The starting design is a nanobody (VHH) against an ACB domain-containing protein from Basidiomycota, and it sits across the target's C-terminal helix and nearby N-terminus.

Target sequence: MRYTSAQFDKAVATVGQLPKDGPVKPSQPDQLVFYGLYKQATVGDVNTSRPGMMDFVGKAKWDAWKNNEGLSSDDAKSKYVEAFLDILAKNDNEEGAKYKAEIEFA

Starting binder: QLQLVESGGGLVQAGGSLRLSCTASGSMFTAGWFRQGPGKEREFVAVIEPDGVTTYYVDSVKGRFTISRDNAKNTLYLQMNSLKSEDTAVYYCAAVKSKSYPRGYWGKGTRVTVSS

This is the structural model for those sequences.
């Protein structure tokens, strides 16, 4: 386990409160990664049936969650924090550096 | 365990300068300063990477504050110039001990009061 639950909680809160017009803009694939890891960390292995034929968004979310099957809660939390910090590292800006510091020192 | 002790706080008039120090009981990886003003939440001020060169600042202190470190002495500094009343806060040193275990450690803080 690389990151703590407190760091995970801070990362989740930060991702959920990102300004839409700010310099940190997770892509749609990034958002699915966050969703899947969040569900694995908080619920565990996928426990629902894959959504039906016409629910393309639901399928994508379910698949993102299923992709993490077998990860422990602690490992999923750590991977969530790592994924967000990787995004921050790609976009070398002061807002991202603030978020990184807040998460690291949570 | 990493223990962090801040010093250098005090009372200063607006426009003045102060230099804060933070001595660690061992080596620090990423290190930085946070502050908490009266009735406010703790906020990020500045961070410096182990290279001693890569730094980031909150916008409100850019050009006025300089973060630095002396890795041989396990010491972190914050040079605060052109101080304003809104800089009044308790300033906290924070550090991560290693890259492989990035757990944050905090000092108890040093009080800075900027009078107008």
């Amino acid at each position: 386990m690389r990151y703590t639950s407190a760091q995970f909680d801070k990362a989740v809160a930060t991702v959920g409160q990102l300004p839409k017009d700010g310099p940190v803009k997770p892509s749609q694939p990034d958002q699915l990664v966050f969703y899947g890891l969040y569900k694995q960390a908080t619920v565990g292995d996928v426990n629902t049936s894959r959504p039906g034929m016409m629910d393309f968004v639901g399928k994508a979310k379910w698949d993102a969650w299923k992709n993490n099957e077998g990860l422990s809660s602690d490992d999923a939390k750590s991977k969530y924090v790592e994924a967000f910090l990787d995004i921050l590292a790609k976009n070398d800006n002061e807002e991202g550096a603030k978020y990184k510091a807040e998460i690291e020192f949570a | 365990q990493l223990q962090l002790v801040e010093s250098g706080g005090g009372l200063v008039q607006a426009g003045g300068s102060l230099r804060l120090s933070c001595t660690a009981s061992g080596s620090m990886f990423t290190a930085g300063w946070f502050r908490q003003g009266p009735g406010k939440e703790r906020e990020f001020v500045a961070v410096i990477e182990p290279d001693g060169v890569t730094t980031y600042y909150v916008d409100s202190v850019k050009g006025r504050f300089t973060i630095s470190r002396d890795n041989a002495k396990n010491t972190l500094y914050l040079q605060m110039n052109s101080l304003k009343s809104e800089d009044t806060a308790v300033y906290y040193c924070a550090a991560v001990k290693s890259k492989s275990y990035p757990r944050g450690y905090w000092g108890k803080g040093t009080r800075v009061t900027v009078s107008s």

Numbering runs sequentially along each chain, without an antibody scheme. Binder F34, A94, V96 and W106 gather around target F105, while binder F44, E49, Y56 and Y57 meet the target between D92 and A101. Binder K99, P102 and R103, in the CDR3 loop, reach target R2, Y3, T4 and Q7. All structures and binding effects here are model predictions, so experiments might show something different.

## Mutant 1: V96I

The first mutation is V to I at position 96, where the valine rests against target F105. It renders the binder more potent in the prediction, and this mutant becomes the parent sequence. I96 keeps the F105 contact and also reaches target E104. The extra carbon probably fills a little space while preserving valine's branched shape.

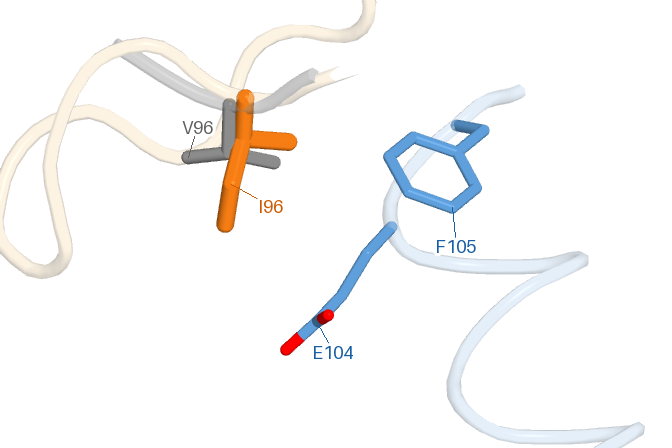
V to I at position 96 beside target E104 and F105, with the old side chain gray, the new one orange and target residues blue. Each close-up shows one of several predicted models, with close polar atoms joined by dashes; a bond that most other predictions lack is treated as absent in the text.

## Mutant 2: T30W

Next is T to W at position 30, whose threonine only grazes target E104 and F105. Carrying it, the binder is predicted to interact far more weakly than the parent sequence, which is kept. No reliable bound structure emerges, so it is only a guess that the broad, rigid indole finds no room beside the helix.

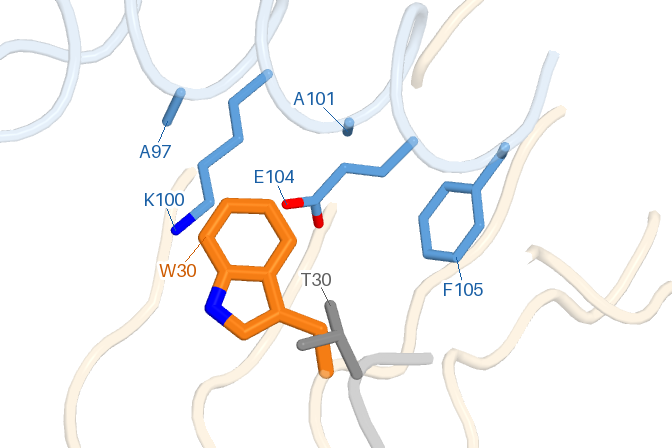
T to W at position 30, with target A97, K100, A101, E104 and F105.

## Mutant 3: P102L

P to L at position 102 replaces a proline that lies against target Y3 and makes a backbone hydrogen bond to target Q7. Basically, this pushes predicted binding sharply downward, and the proline stays. The mutant cannot be placed on the target with confidence. Proline restricts the backbone, so it may hold the loop in a shape that leucine cannot maintain.

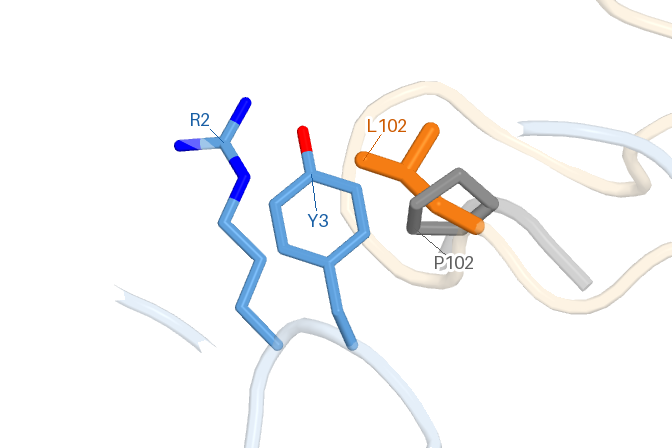
P to L at position 102, with target R2 and Y3.

## Mutant 4: K99E

K to E at position 99 reverses the charge of a residue whose backbone hydrogen-bonds to target R2. The mutation renders the modelled binder far more potent, and it joins I96 in the parent sequence. E99 keeps that bond, and binder R103 gains one to the backbone of target M1. A negative side chain plausibly suits the neighbourhood of the positive R2 better than lysine does, letting the loop settle.

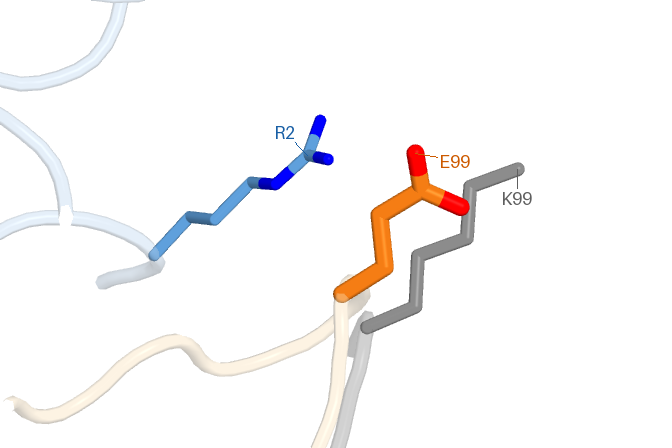
K to E at position 99, beside target R2.

## Mutant 5: S100F

This mutant has S to F at position 100, where serine makes only glancing contact with target R2. Its computed interaction is far weaker than that of the parent sequence, so it is dropped. There is no trustworthy bound arrangement to inspect, and the serine's sparse contacts don't explain the loss.

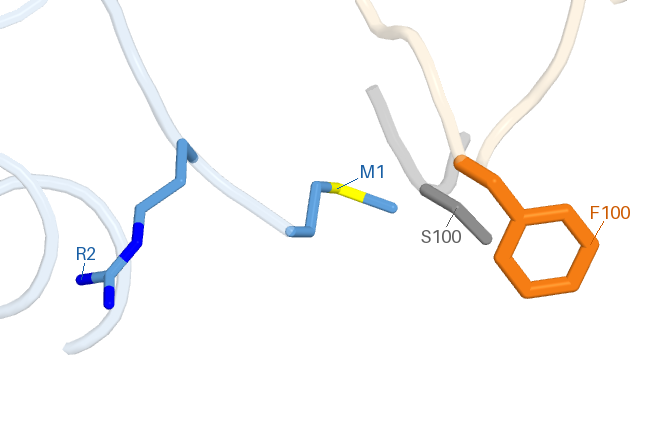
S to F at position 100, with target M1 and R2.

## Mutant 6: V47L

V to L at position 47 lengthens a framework side chain that touches target A101 and F105. That drives expected binding steeply downward, and valine is retained. L47 touches the same residues, but binder F34 loses target E102, while binder P102 picks up target R2. Leucine's different shape may disturb the close fit around F34, though these are small shifts for so large a drop.

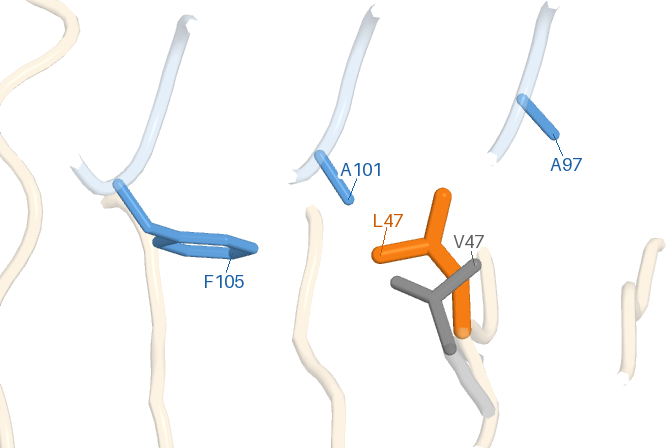
V to L at position 47, with target A97, A101 and F105.

## Mutant 7: T30R

T to R at position 30 replaces a threonine that, in the current parent sequence, leans on target F105. The mutation makes the binder far more potent by prediction and is carried forward with I96 and E99.

R30 forms a salt bridge with target E104 and lies along target K100, despite their like charges. Binder E99 now forms a salt bridge with K100 while coming close to the similarly negative E104. Binder Y101 also gains contact with target M1, and binder V47 loses F105. The likely benefit is a network of alternating charges, in which the attractions outweigh the repulsions.

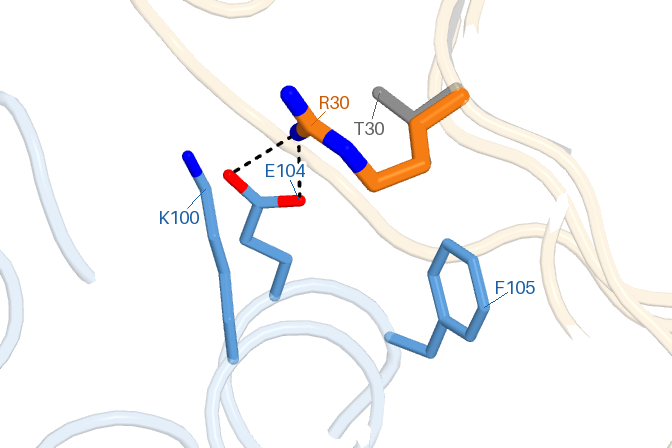
T to R at position 30, with target K100, E104 and F105.

## Mutant 8: S100A

S to A at position 100 removes the hydroxyl from a serine whose backbone now hydrogen-bonds to target R2. With alanine, the predicted interaction roughly matches that of the parent sequence, which stays unchanged. A100 makes the same backbone bond, suggesting that the hydroxyl contributes little.

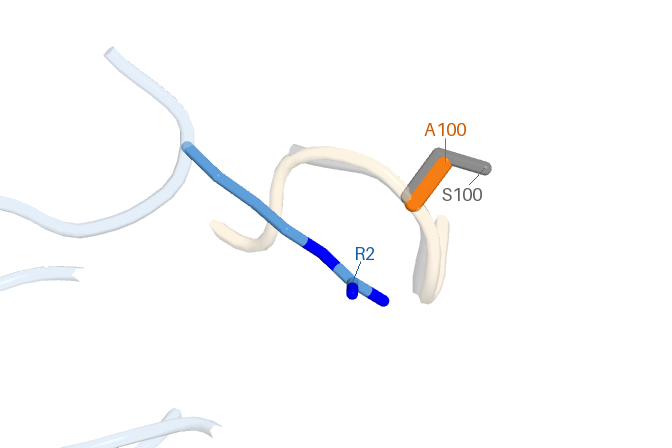
S to A at position 100, beside target R2.

## Mutant 9: R103Y

R to Y at position 103 replaces an arginine that hydrogen-bonds to the backbone of target M1 and R2 and rests on target T4. This sends modelled binding far downward, so arginine remains. Y103 merely brushes target Q7 and E104. Binder S100 loses its bond to R2, and binder Y101 comes away from M1 and R2. The arginine seems to fasten this whole stretch to the target's N-terminus.

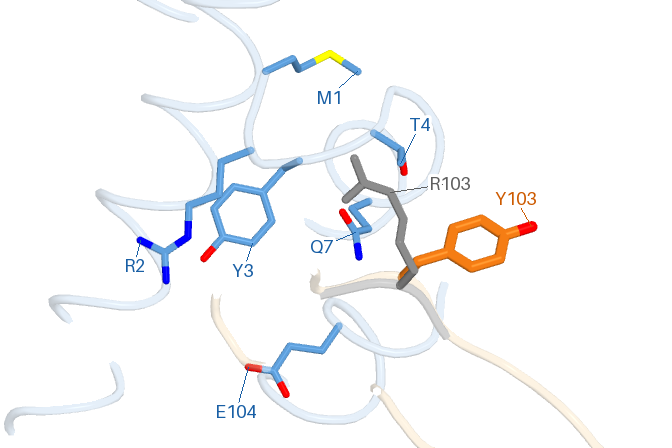
R to Y at position 103, with target M1 through T4, Q7 and E104.

## Mutant 10: S100E

S to E at position 100 puts an acid where the serine backbone bonds to target R2. It leaves the binder about as potent as before in the prediction and is not adopted. E100 keeps the backbone bond but forms no salt bridge with R2, which may be why the charge adds nothing evident.

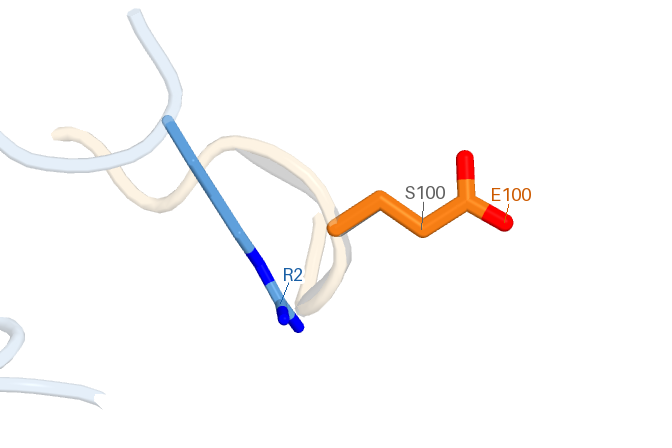
S to E at position 100, next to target R2.

## Mutant 11: S100P

S to P at position 100 alters the same serine, with its backbone bond to target R2. Carrying proline, the binder is expected to interact more weakly than the parent sequence, so serine stays. P100 has no stable target contact. Binder E99 loses its bond to R2 and its salt bridge with target K100, and binder Y56 no longer rests against target D92.

New contacts, from binder Y101 to target Y3 and between the backbones of binder G104 and target E104, apparently don't compensate. Proline lacks an amide hydrogen and limits backbone angles, so it probably reshapes the loop.

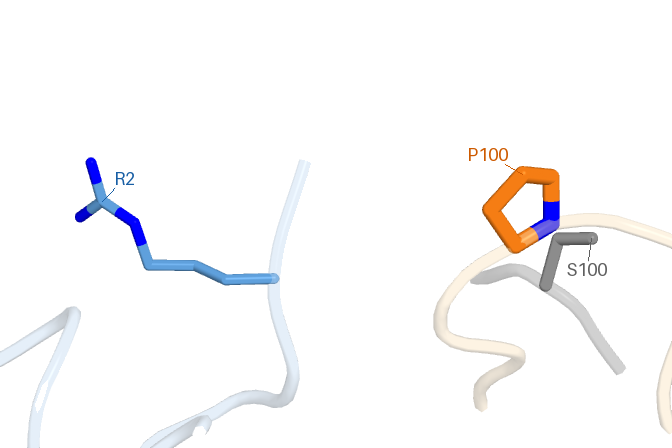
S to P at position 100, with target R2.

## Mutant 12: S100Y

S to Y at position 100 swaps the serine bonded to target R2 for an aromatic residue. Basically, predicted binding goes nowhere, and the parent sequence stands. Y100 keeps the backbone bond and also lies against R2, while binder E99 loses its own bond to R2, perhaps an even trade. Bulk alone therefore can't explain the phenylalanine result, which came in a parent sequence without R30.

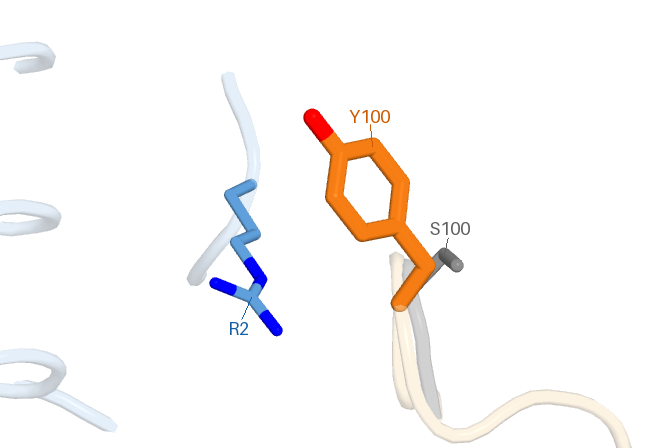
S to Y at position 100, alongside target R2.

## Mutant 13: A31R

A to R at position 31 enlarges a residue that scarcely reaches target F105. It renders the binder less potent in the model and is discarded. R31 gains no better hold on F105. Meanwhile, close contact is lost between binder R30 and target K100, binder V47 and target A101, and binder P102 and target E104. Accommodating the long side chain probably unsettles the surrounding interface.

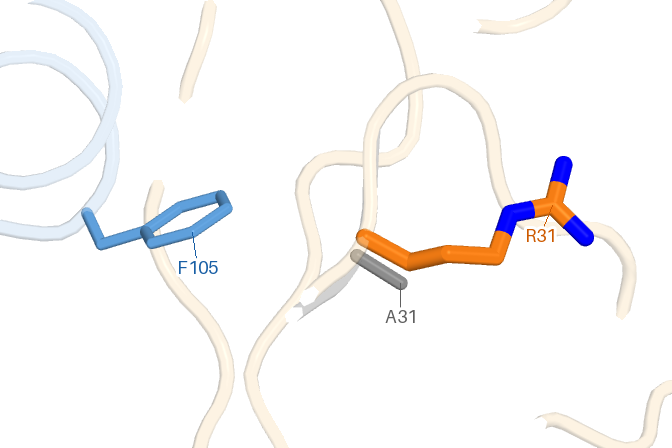
A to R at position 31, with target F105.

## Mutant 14: Y101M

Y to M at position 101 replaces a ring that touches target M1 and R2. The computed interaction is about as strong as that of the parent sequence, which keeps its tyrosine. Binder M101 still touches R2 but loses target M1, suggesting that neither that contact nor the ring is essential.

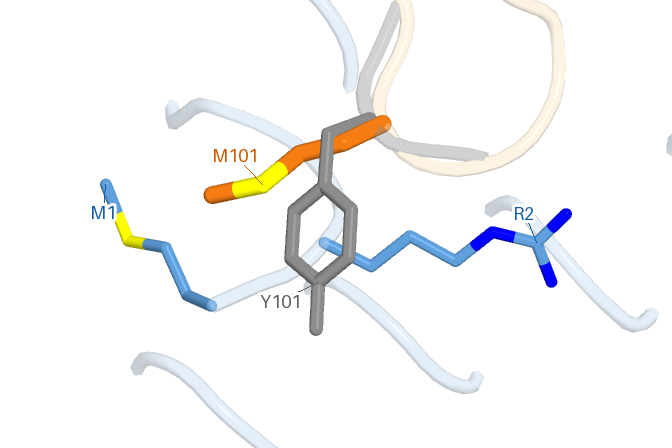
Y to M at position 101, with target M1 and R2.

## Mutant 15: P102Q

P to Q at position 102 changes the proline that now sits against target Y3 and E104, with its backbone bonded to target Q7. This pushes predicted binding a long way down, and the mutation is left behind. Q102 instead lies against target M1 and R2, hydrogen-bonding to the M1 backbone. Binder E99 loses its salt bridge with target K100 and binder S100 its bond to R2, although binder V47 regains target F105. As with leucine, the likely cost is the loop shape that proline supports.

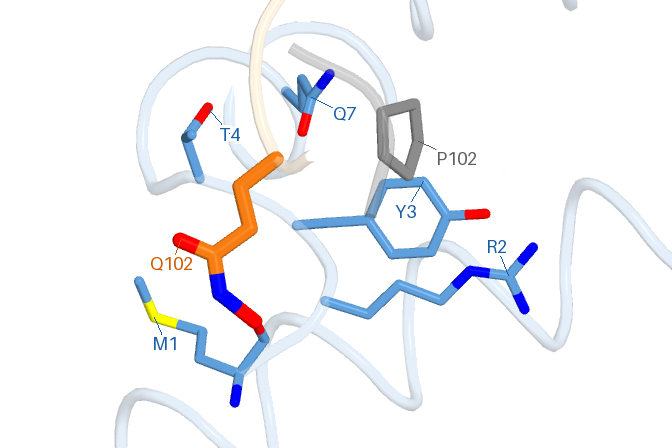
P to Q at position 102, with the old binder laid onto the new pose, near target M1 through T4 and Q7.

## Mutant 16: R103G

R to G at position 103 removes the side chain that engages target M1, R2 and T4. The binder is predicted to be far less potent, so the parent sequence is kept. G103 only skims target Q7 and E104. Binder R30 loses its close fit against target K100, binder E99 its salt bridge there, and binder S100 its bond to R2. Since both tyrosine and glycine fare badly, arginine's reach and hydrogen bonding probably matter more than size alone.

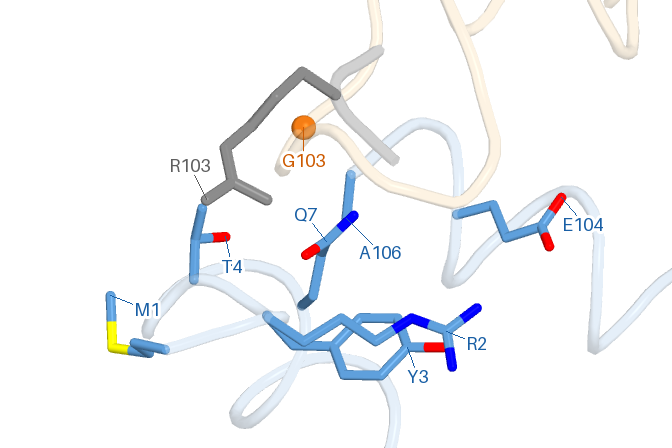
R to G at position 103, with target M1 through T4, Q7, E104 and A106.

## What this target wants

The best design overall combines V to I at position 96, K to E at position 99 and T to R at position 30. Its interface is confidently modelled, and it is predicted to bind far better than the starting design.

Final binder: QLQLVESGGGLVQAGGSLRLSCTASGSMFRAGWFRQGPGKEREFVAVIEPDGVTTYYVDSVKGRFTISRDNAKNTLYLQMNSLKSEDTAVYYCAAIKSESYPRGYWGKGTRVTVSS

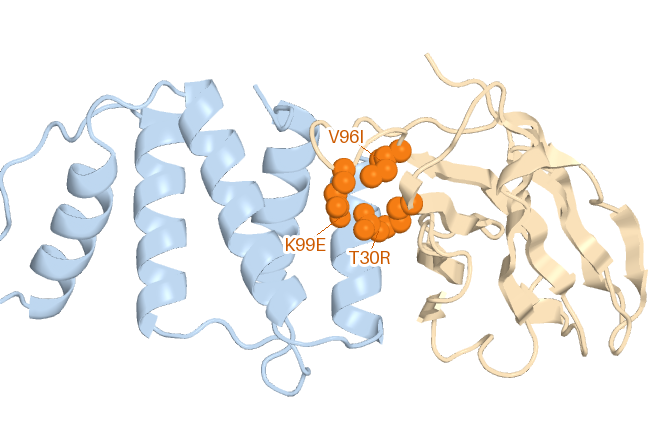
The whole final complex, with the target pale blue, the binder pale orange and side chains that differ from the start as orange spheres.

The predictions favor a closely fitted hydrophobic surface around target A101 and F105, supplied by binder F34, F44, V47, A94, I96 and W106. Shape counts here, with isoleucine preferred over valine at 96 and valine over leucine at 47. Binder Y56, Y57 and K62 hold the region around target E94, though no mutant tests them. Opposite target K100 and E104, the predictions favor complementary charges, with glutamate at binder position 99 and arginine at 30.

At the target's N-terminus, they favor keeping binder P102, probably for loop shape, and R103 for its hydrogen bonds to the target backbone. There is more freedom at binder position 100, which accepts alanine, glutamate or tyrosine, and at 101, which accepts methionine, all without clear gain. The changes to avoid, on these predictions, are tryptophan at 30, arginine at 31, leucine at 47, proline at 100 and, at least without R30, phenylalanine at 100.